Designing a minibinder against an IrrE N-terminal-like domain

The binder covers a largely helical surface of the IrrE N-terminal-like domain-containing protein from Companilactobacillus. This surface combines the target's first helix, a long helix near its other end, and the adjoining loops.

Target sequence: MSNDLNELILDIGTRYNTFDPFVWADKLNIEIHWKDIYPRPLGDTIYFGSQPIIILANEIRDSSQRYFVLAHELAHVIEHDGLVSYYNDRTFFKHKLEYQADKFAITLVTNLYIEEYGNLPGTYADLTHCYGLPNISD

The starting design, an 88-residue minibinder with three helices: MKRRRRRNEDALDKYYRLLAAEFRASDQVDDDDDDEENYEENLKKEVDKLIRVIRRVVKELARDNDDDDDDEDLIENYFKAFRRRRRR

Co-folded model of the target and the binder:
Amino acid sequence: MSNDLNELILDIGTRYNTFDPFVWADKLNIEIHWKDIYPRPLGDTIYFGSQPIIILANEIRDSSQRYFVLAHELAHVIEHDGLVSYYNDRTFFKHKLEYQADKFAITLVTNLYIEEYGNLPGTYADLTHCYGLPNISD
Amino acid sequence: MKRRRRRNEDALDKYYRLLAAEFRASDQVDDDDDDEENYEENLKKEVDKLIRVIRRVVKELARDNDDDDDDEDLIENYFKAFRRRRRR
């Protein structure tokens, strides 16, 4: 399941020559709207007709979190468009879909890190610092 | 009309092709790990796994160059074509 998304990420990143999720949203014609959606969620995806719109919380506008949150929401849009018929034949749990979106976002921002710094990240914490992955208790 | 620098793009295409092949070869069901462990620990494991896969691909691609090279230098050489100017 997740391996199809990883290959898709590589295909799109190669086609657009970047793993920047803000550039991806633009090239995929996904609108990004910044709203005051306190306290939760930090990001959301809605549809106006067939047009996907990603809403990002204003509080993360200048935070590294904007990258991971956007990448997570992009996963929902891309999976929805590519896997709708697949879902009709199967049962999915909500937390599994969120986990798949986080795995998508991890792959995306890891490749973005390599693109921006020319180095592989050393640990999870490097991605948290640069792109706002959830803090993990040590 | 002058040709572009295709050699760097060829190296990046090879990197992406091999990485995709590694993803296909490592196709396994990880859903049981999700059910058994803390969600945040599973995310950390995913990052660690991804880093290991990429390191393996880069080292495989760099075998023909120099076995004594540092992994970070090898990775940097393969990714220079993707490097962007960032406003600092």

All structures and outcomes here come from computer modelling, and none has been confirmed by experiment. Each step changes the binder and is compared with the running best, initially the starting design.

Step 1. What do p.Tyr16His, p.Val47Leu and p.Arg83Ala, one in each helix, do together?

Prediction: The modelled interface holds level, so the starting design stays. His16 keeps a ring against target Phe19 and hydrogen-bonds to Thr14, but leaves Leu10. Leu47 retains valine's hydrophobic target partners, Ile106, Tyr124 and Leu127, and adds Thr110. Arg83 has little contact to lose.

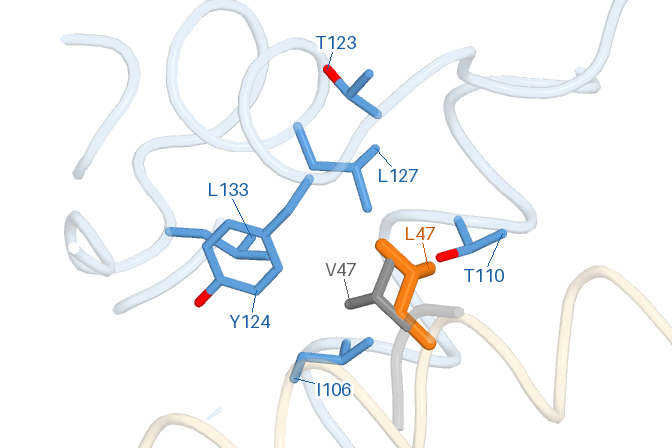
p.Val47Leu near target Ile106, Thr110, Tyr124 and Leu127, with the old side chain gray, the new one orange and target residues blue. In every panel, a dashed line is a polar contact in that particular model; some don't hold up in repeat predictions, and the text doesn't count them.

Step 2. What comes of p.Asp31Asn in a loop and p.Arg86Lys in helix 3?

Prediction: The pair performs about the same in silico and is not kept. Asp31 only grazes target Lys96, and Lys86 loosens arginine's contact with target Glu116. Neither contact seems important here.

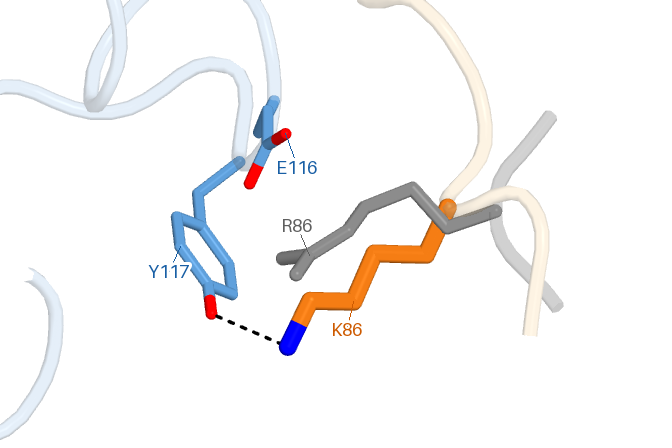
p.Arg86Lys near target Glu116 and Tyr117.

Step 3. How does the binder take p.Ala20Gly in helix 1, p.Asp31His in the loop and p.Phe79Met in helix 3?

Prediction: No real difference is expected, and the running best stands. Positions 20 and 31 hardly engage the target either way. Met79 stays against target Gly118 but gives up Ile114, suggesting that the phenylalanine ring is dispensable.

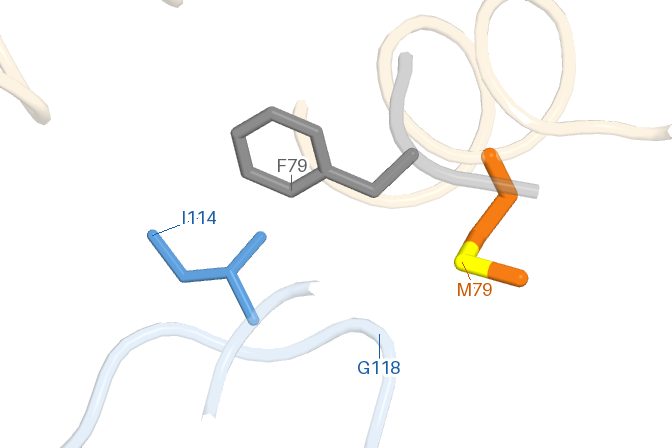
p.Phe79Met near target Ile114 and Gly118.

Step 4. What about p.Ala20Phe, the loop change p.Asp27Glu and p.Phe79Gln?

Prediction: The modelled interface improves, and all three are carried forward. Phe20 lies against target Glu7 and Leu10. Gln79 hydrogen-bonds to the backbone of target Glu115, which phenylalanine's side chain cannot do. Binder Arg83 also bonds to that backbone, and Phe82 settles against target Thr18 and Phe19. Glu27, however, loses a hydrogen bond to target Asn3 and sits near the like charges of Asp4 and Glu7. The gain cannot be assigned to one change.

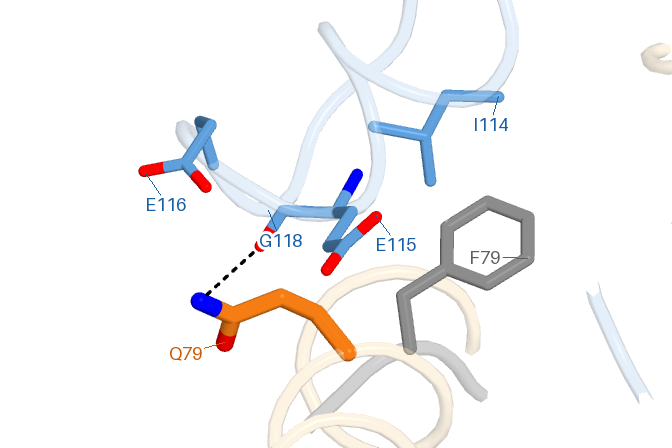
p.Phe79Gln near target Ile114, Glu115, Glu116 and Gly118.

Step 5. What happens with p.Tyr16Val alone, in helix 1?

Prediction: It underperforms badly in silico and is dropped. Tyrosine spans target Leu10, Thr14 and Phe19, whereas the short, branched valine only skims the first two. Since histidine is tolerated in step 1's combination, the reach of a ring probably matters.

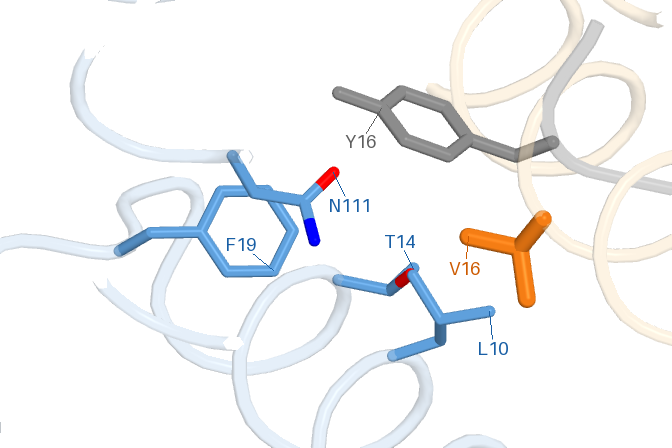
p.Tyr16Val near target Leu10, Thr14 and Phe19.

Step 6. How do p.Phe20Trp and p.Gln79Glu fare?

Prediction: They are expected to hurt greatly and are discarded. The model cannot place the binder reliably, so there are no new contacts to read. Tryptophan might crowd target Glu7 and Leu10, or glutamate might be repelled by target Glu115, but both ideas are conjecture.

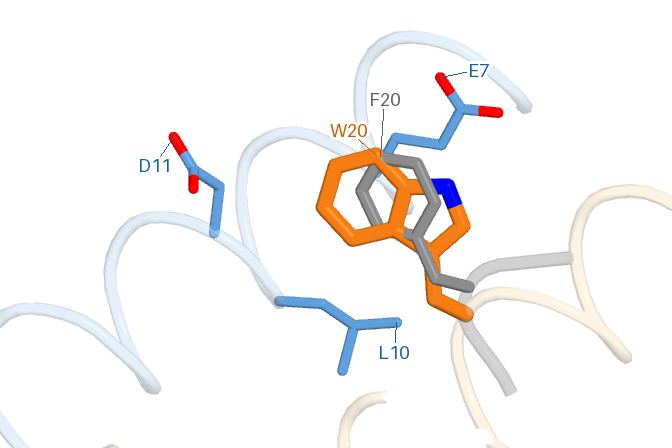
p.Phe20Trp near target Glu7, Leu10 and Asp11.

Step 7. What follows from p.Glu46Tyr in helix 2?

Prediction: This change is expected to help and joins the running best. Glutamate rests against target Lys103. Tyrosine keeps that contact, adds Ile106 and hydrogen-bonds to Asn6 and Thr107. The likely benefit is a ring that covers nonpolar surface while its hydroxyl links two target helices.

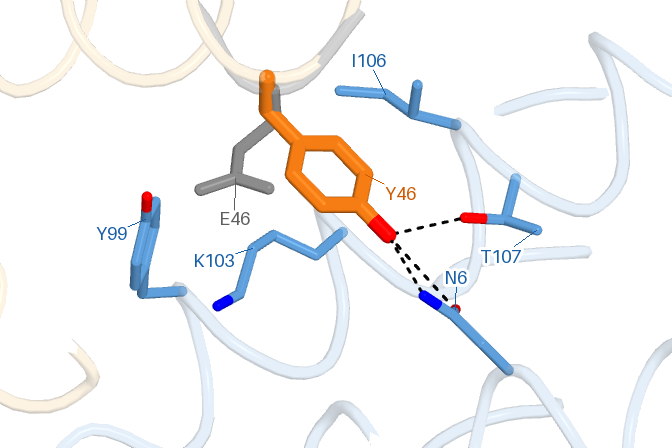
p.Glu46Tyr near target Asn6, Lys103, Ile106 and Thr107.

Step 8. What is the effect of p.Leu19Tyr in helix 1 with p.Glu27Lys and p.Asp34Phe in the loop?

Prediction: The modelled interface deteriorates sharply, and none is kept. Binder Tyr19 gains a hydrogen bond to target Asn6, Phe34 adds target His95, and Lys27 finds no lasting partner. Meanwhile, binder Tyr16 loses target Thr14 and Phe19, and Phe23 loses Leu10. The new bulk may unseat helix 1.

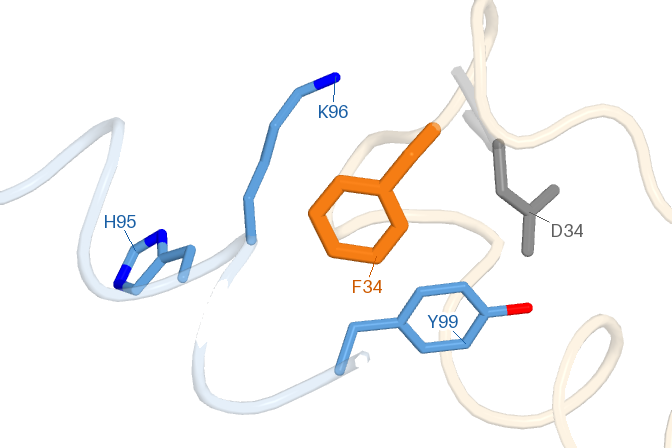
p.Asp34Phe near target His95, Lys96 and Tyr99.

Step 9. What do the larger rings of p.Tyr39Trp and p.Leu43Tyr do in helix 2?

Prediction: The pair falls far behind in silico and is set aside. Trp39 trades target Tyr99 and a hydrogen bond to Asp102 for Pro134. Tyr43 takes over that bond and touches more of the target, yet binder Phe23, Arg24 and Lys44 each lose contact. Local gains may come at the expense of the wider fit.

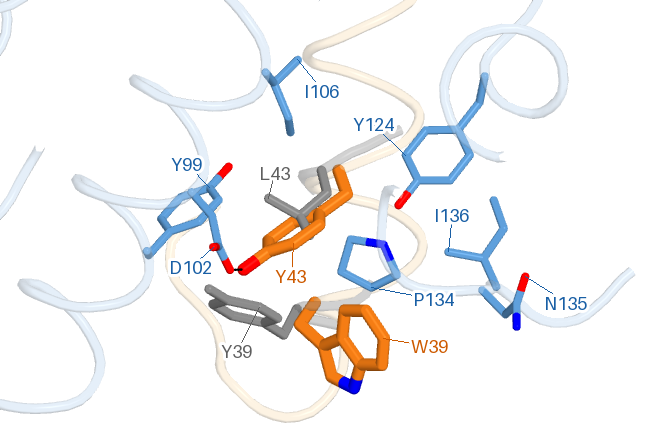
p.Leu43Tyr and p.Tyr39Trp near target Tyr99, Asp102, Ile106, Tyr124 and Pro134.

Step 10. How does helix 3 respond to p.Gln79Tyr and p.Phe82Gln?

Prediction: A large loss is expected, so both are dropped. Tyr79 meets target Ile114 but lacks the backbone bond to Glu115. Phe82 covers target Asn17, Thr18, Phe19 and Glu115, while polar Gln82 only brushes Asn17. Either loss could be responsible.

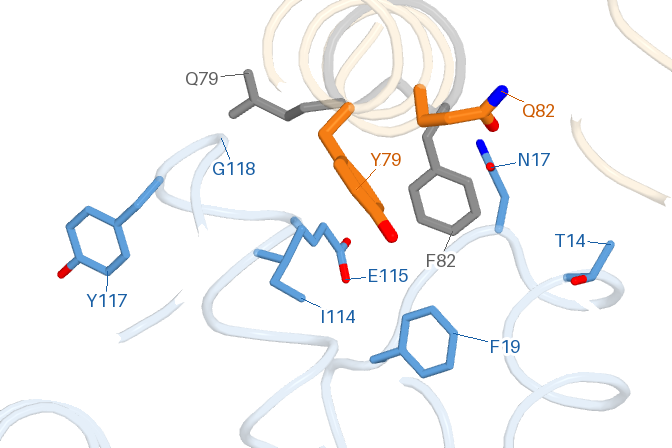
p.Gln79Tyr and p.Phe82Gln near target Asn17, Phe19, Ile114 and Glu115.

Step 11. What about p.Tyr39Lys with p.Phe82Met?

Prediction: The design underperforms by a wide margin in silico and is not adopted. Lys39 forms a salt bridge with target Asp102 but leaves Tyr99. Flexible Met82 keeps most of the ring's partners, though not target Thr18, and binder Arg86 loses its bond to the backbone of target Asn17. These modest shifts do not fully explain the drop.

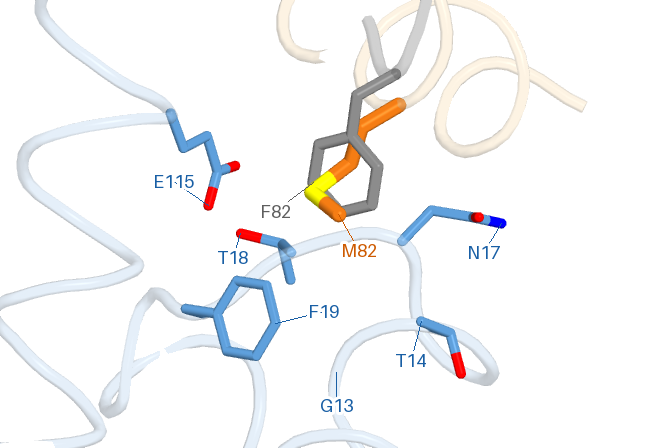
p.Phe82Met near target Asn17, Thr18, Phe19 and Glu115.

Step 12. Does p.Arg24Lys, in helix 1, make a difference?

Prediction: The modelled interface deteriorates greatly, and arginine stays. Arg24 lies along target Glu7 and forms a salt bridge with it; lysine has the same charge but scarcely reaches it. Arginine's longer side chain and broad guanidinium group probably provide the necessary geometry.

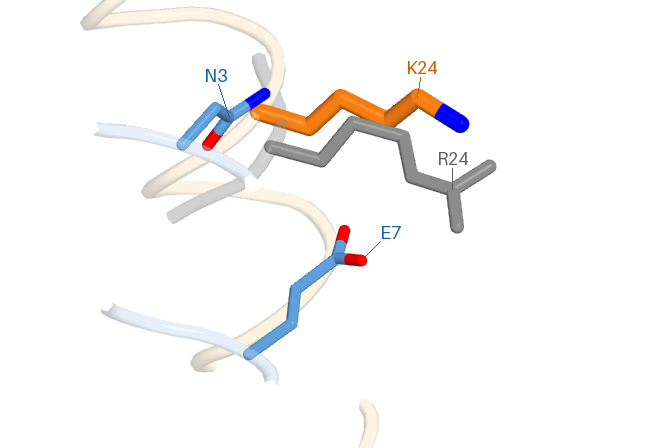
p.Arg24Lys near target Asn3 and Glu7.

Step 13. What results from p.Tyr39Arg and p.Tyr46Gln?

Prediction: Together they are expected to hurt substantially and are left behind. Arg39 pairs with target Asp102 but leaves Tyr99. Gln46 still touches target Lys103 and Ile106, but the hydrogen bonds to Asn6 and Thr107 vanish. The binder shifts, loosening helix 1 from target Glu7 and Leu10.

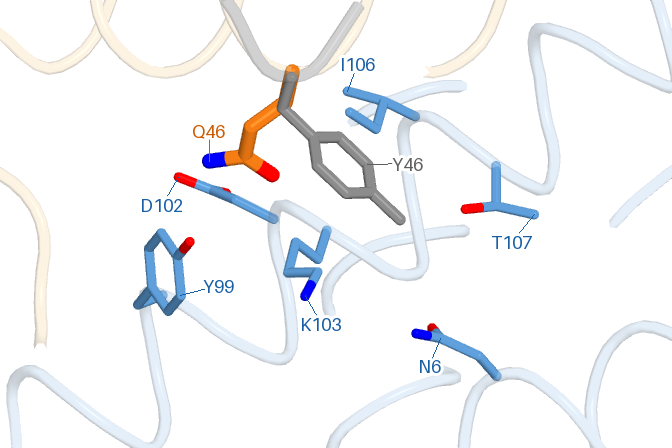
p.Tyr46Gln near target Asn6, Lys103, Ile106 and Thr107.

Step 14. What does p.Glu27Gly do in the loop?

Prediction: The modelled interface is essentially unchanged, and Glu27 remains. Both residues make only glancing contact with target Asn3, so this side chain appears to contribute little.

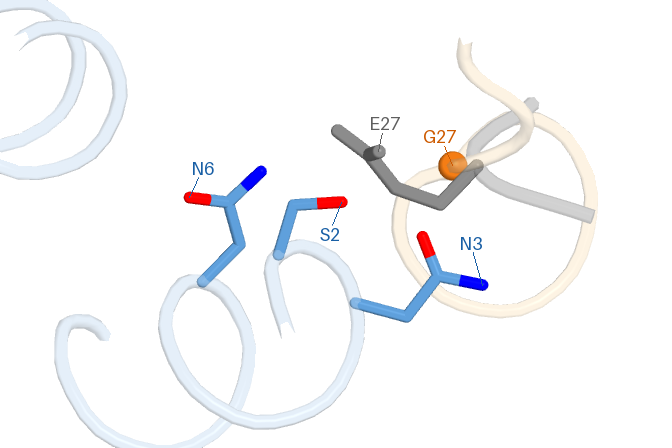
p.Glu27Gly near target Ser2, Asn3 and Asn6.

Step 15. How does p.Arg24Lys fare alongside p.Glu72Ala and p.Glu76Leu in helix 3?

Prediction: The trio underperforms in silico and is not kept. Lys24 makes a backbone hydrogen bond with target Asn3 but again lacks the Glu7 salt bridge, the likeliest cost given step 12. Positions 72 and 76 are at most faintly in touch with target Gly118.

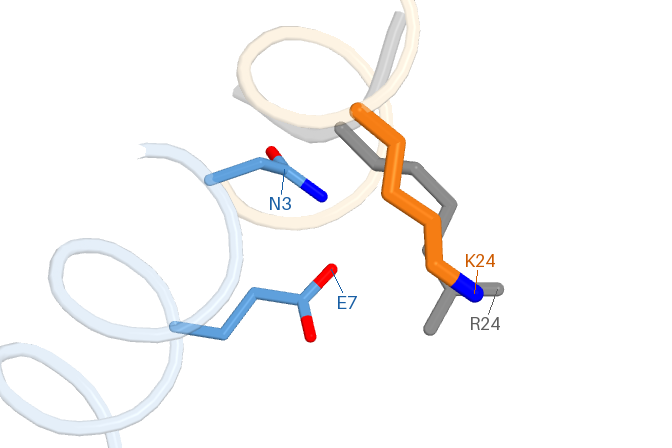
p.Arg24Lys near target Asn3 and Glu7.

Step 16. What comes of p.Phe20Ala with the loop change p.Val29Met?

Prediction: The pair outperforms the running best in silico and replaces it. Ala20 largely gives up target Glu7 and Leu10, and position 29 has no lasting target contact before or after. Binder Phe82 gains target Gly13 and Thr14, perhaps through a small resettling, but the contacts leave the improvement mostly unexplained.

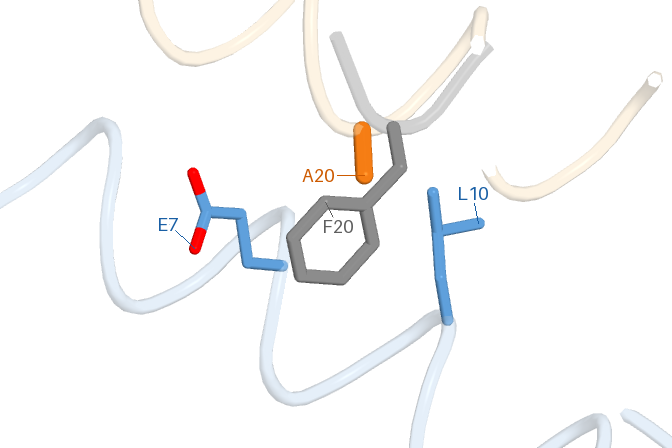
p.Phe20Ala near target Glu7 and Leu10.

Step 17. What happens with p.Tyr16His, p.Arg24Lys and, in helix 3, p.Asn77Lys?

Prediction: The modelled interface deteriorates steeply, and all three are dropped. His16 keeps target Leu10 but loses Thr14 and Phe19, Lys24 loses Glu7, and position 77 remains out of contact. Lys24 alone might account for this, though histidine's share is unknown.

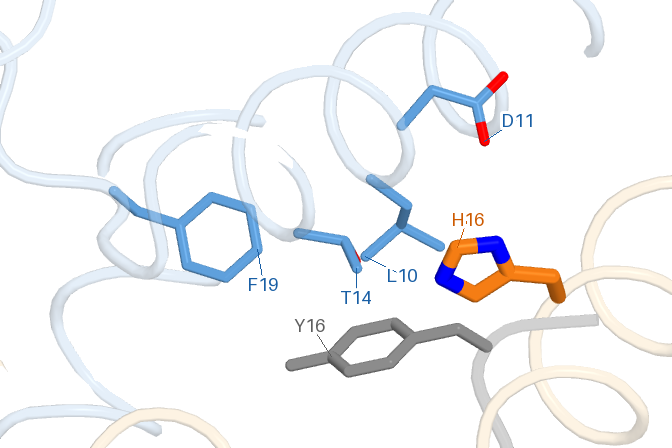
p.Tyr16His near target Leu10, Thr14 and Phe19.

Step 18. How about p.Phe23His, p.Asn42Gly and p.Arg83Trp, one per helix?

Prediction: They are expected to hurt severely, and the running best stands. His23 abandons target Asn6 and Leu10 for Ser2, and Gly42 nearly loses target Tyr99. Trp83 reaches target Asn17, Phe19 and Asn111 but forfeits arginine's backbone bond to Glu115 and salt bridge with Glu116. The binder moves, and Tyr16 loses its target patch.

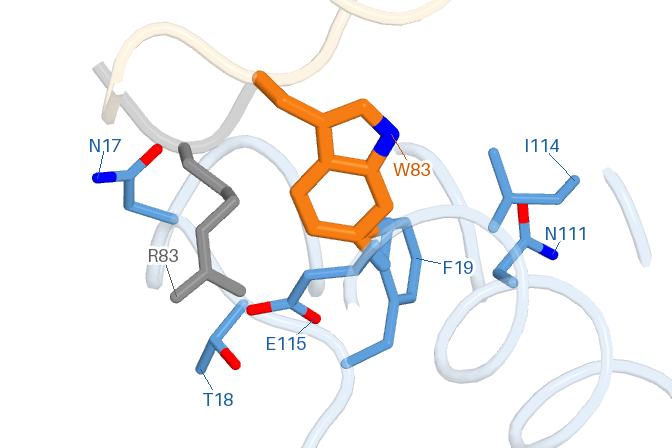
p.Arg83Trp near target Asn17, Phe19, Asn111 and Glu115, with the old binder superimposed on the new pose.

Step 19. What does p.Tyr39Arg do by itself?

Prediction: It runs about even in silico, so tyrosine stays. A salt bridge with target Asp102 seems to offset the lost hydrogen bond and Tyr99 contact. This points to p.Tyr46Gln as the likelier problem in step 13, although the background differs.

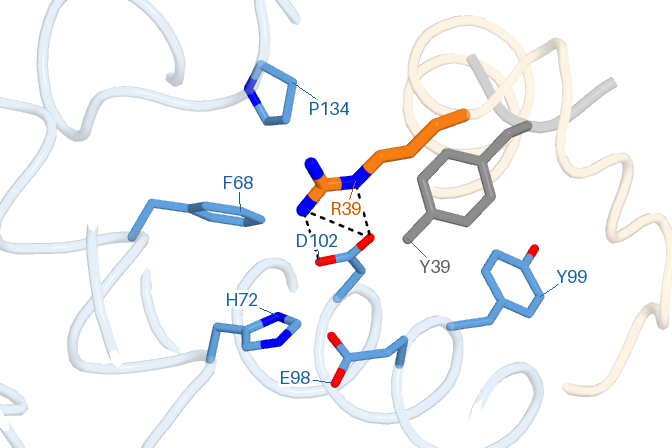
p.Tyr39Arg near target Tyr99, Asp102 and Pro134.

The overall best comes from step 16 and carries p.Asp27Glu, p.Val29Met, p.Glu46Tyr and p.Phe79Gln. It far outperforms the starting design in silico, with a confidently modelled interface.

Final sequence: MKRRRRRNEDALDKYYRLLAAEFRASEQMDDDDDDEENYEENLKKYVDKLIRVIRRVVKELARDNDDDDDDEDLIENYQKAFRRRRRR

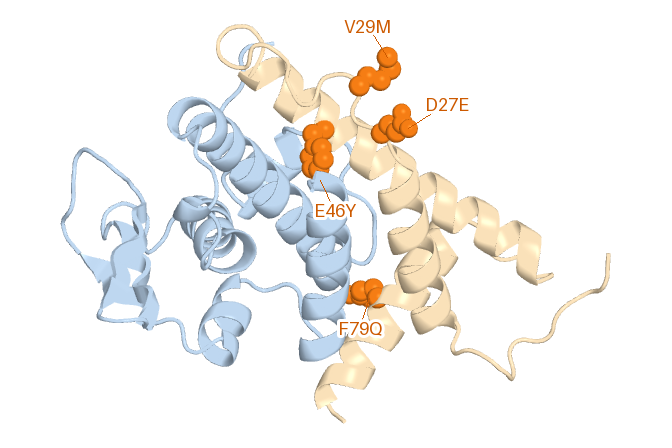
The whole final complex, with the target pale blue, the binder pale orange and side chains that differ from the start as orange spheres.

What does this target want from a binder? The predictions most clearly favor three residues, each tested alone: Tyr16 across target Leu10, Thr14 and Phe19; Arg24 paired with target Glu7; and Tyr46 reaching target Asn6 and Thr107. Binder Leu43, Val47, Leu50 and Ile54 form a hydrophobic stripe over target Ile106, Thr110, Ile114 and Tyr124, though it is little tested. Position 39 accepts tyrosine or arginine as a partner for target Asp102.

With less certainty, because the evidence comes from combined changes, the predictions favor Phe23 on target Leu10, Phe82 on the loop around target Phe19, and the hydrogen-bond donors Gln79 and Arg83 at the backbone of target Glu115. Alanine suffices at position 20, and loop positions 27 and 31 seem to add little. The things to avoid are a short side chain at 16, lysine at 24, and extra bulk that gains local contacts while loosening helix 1.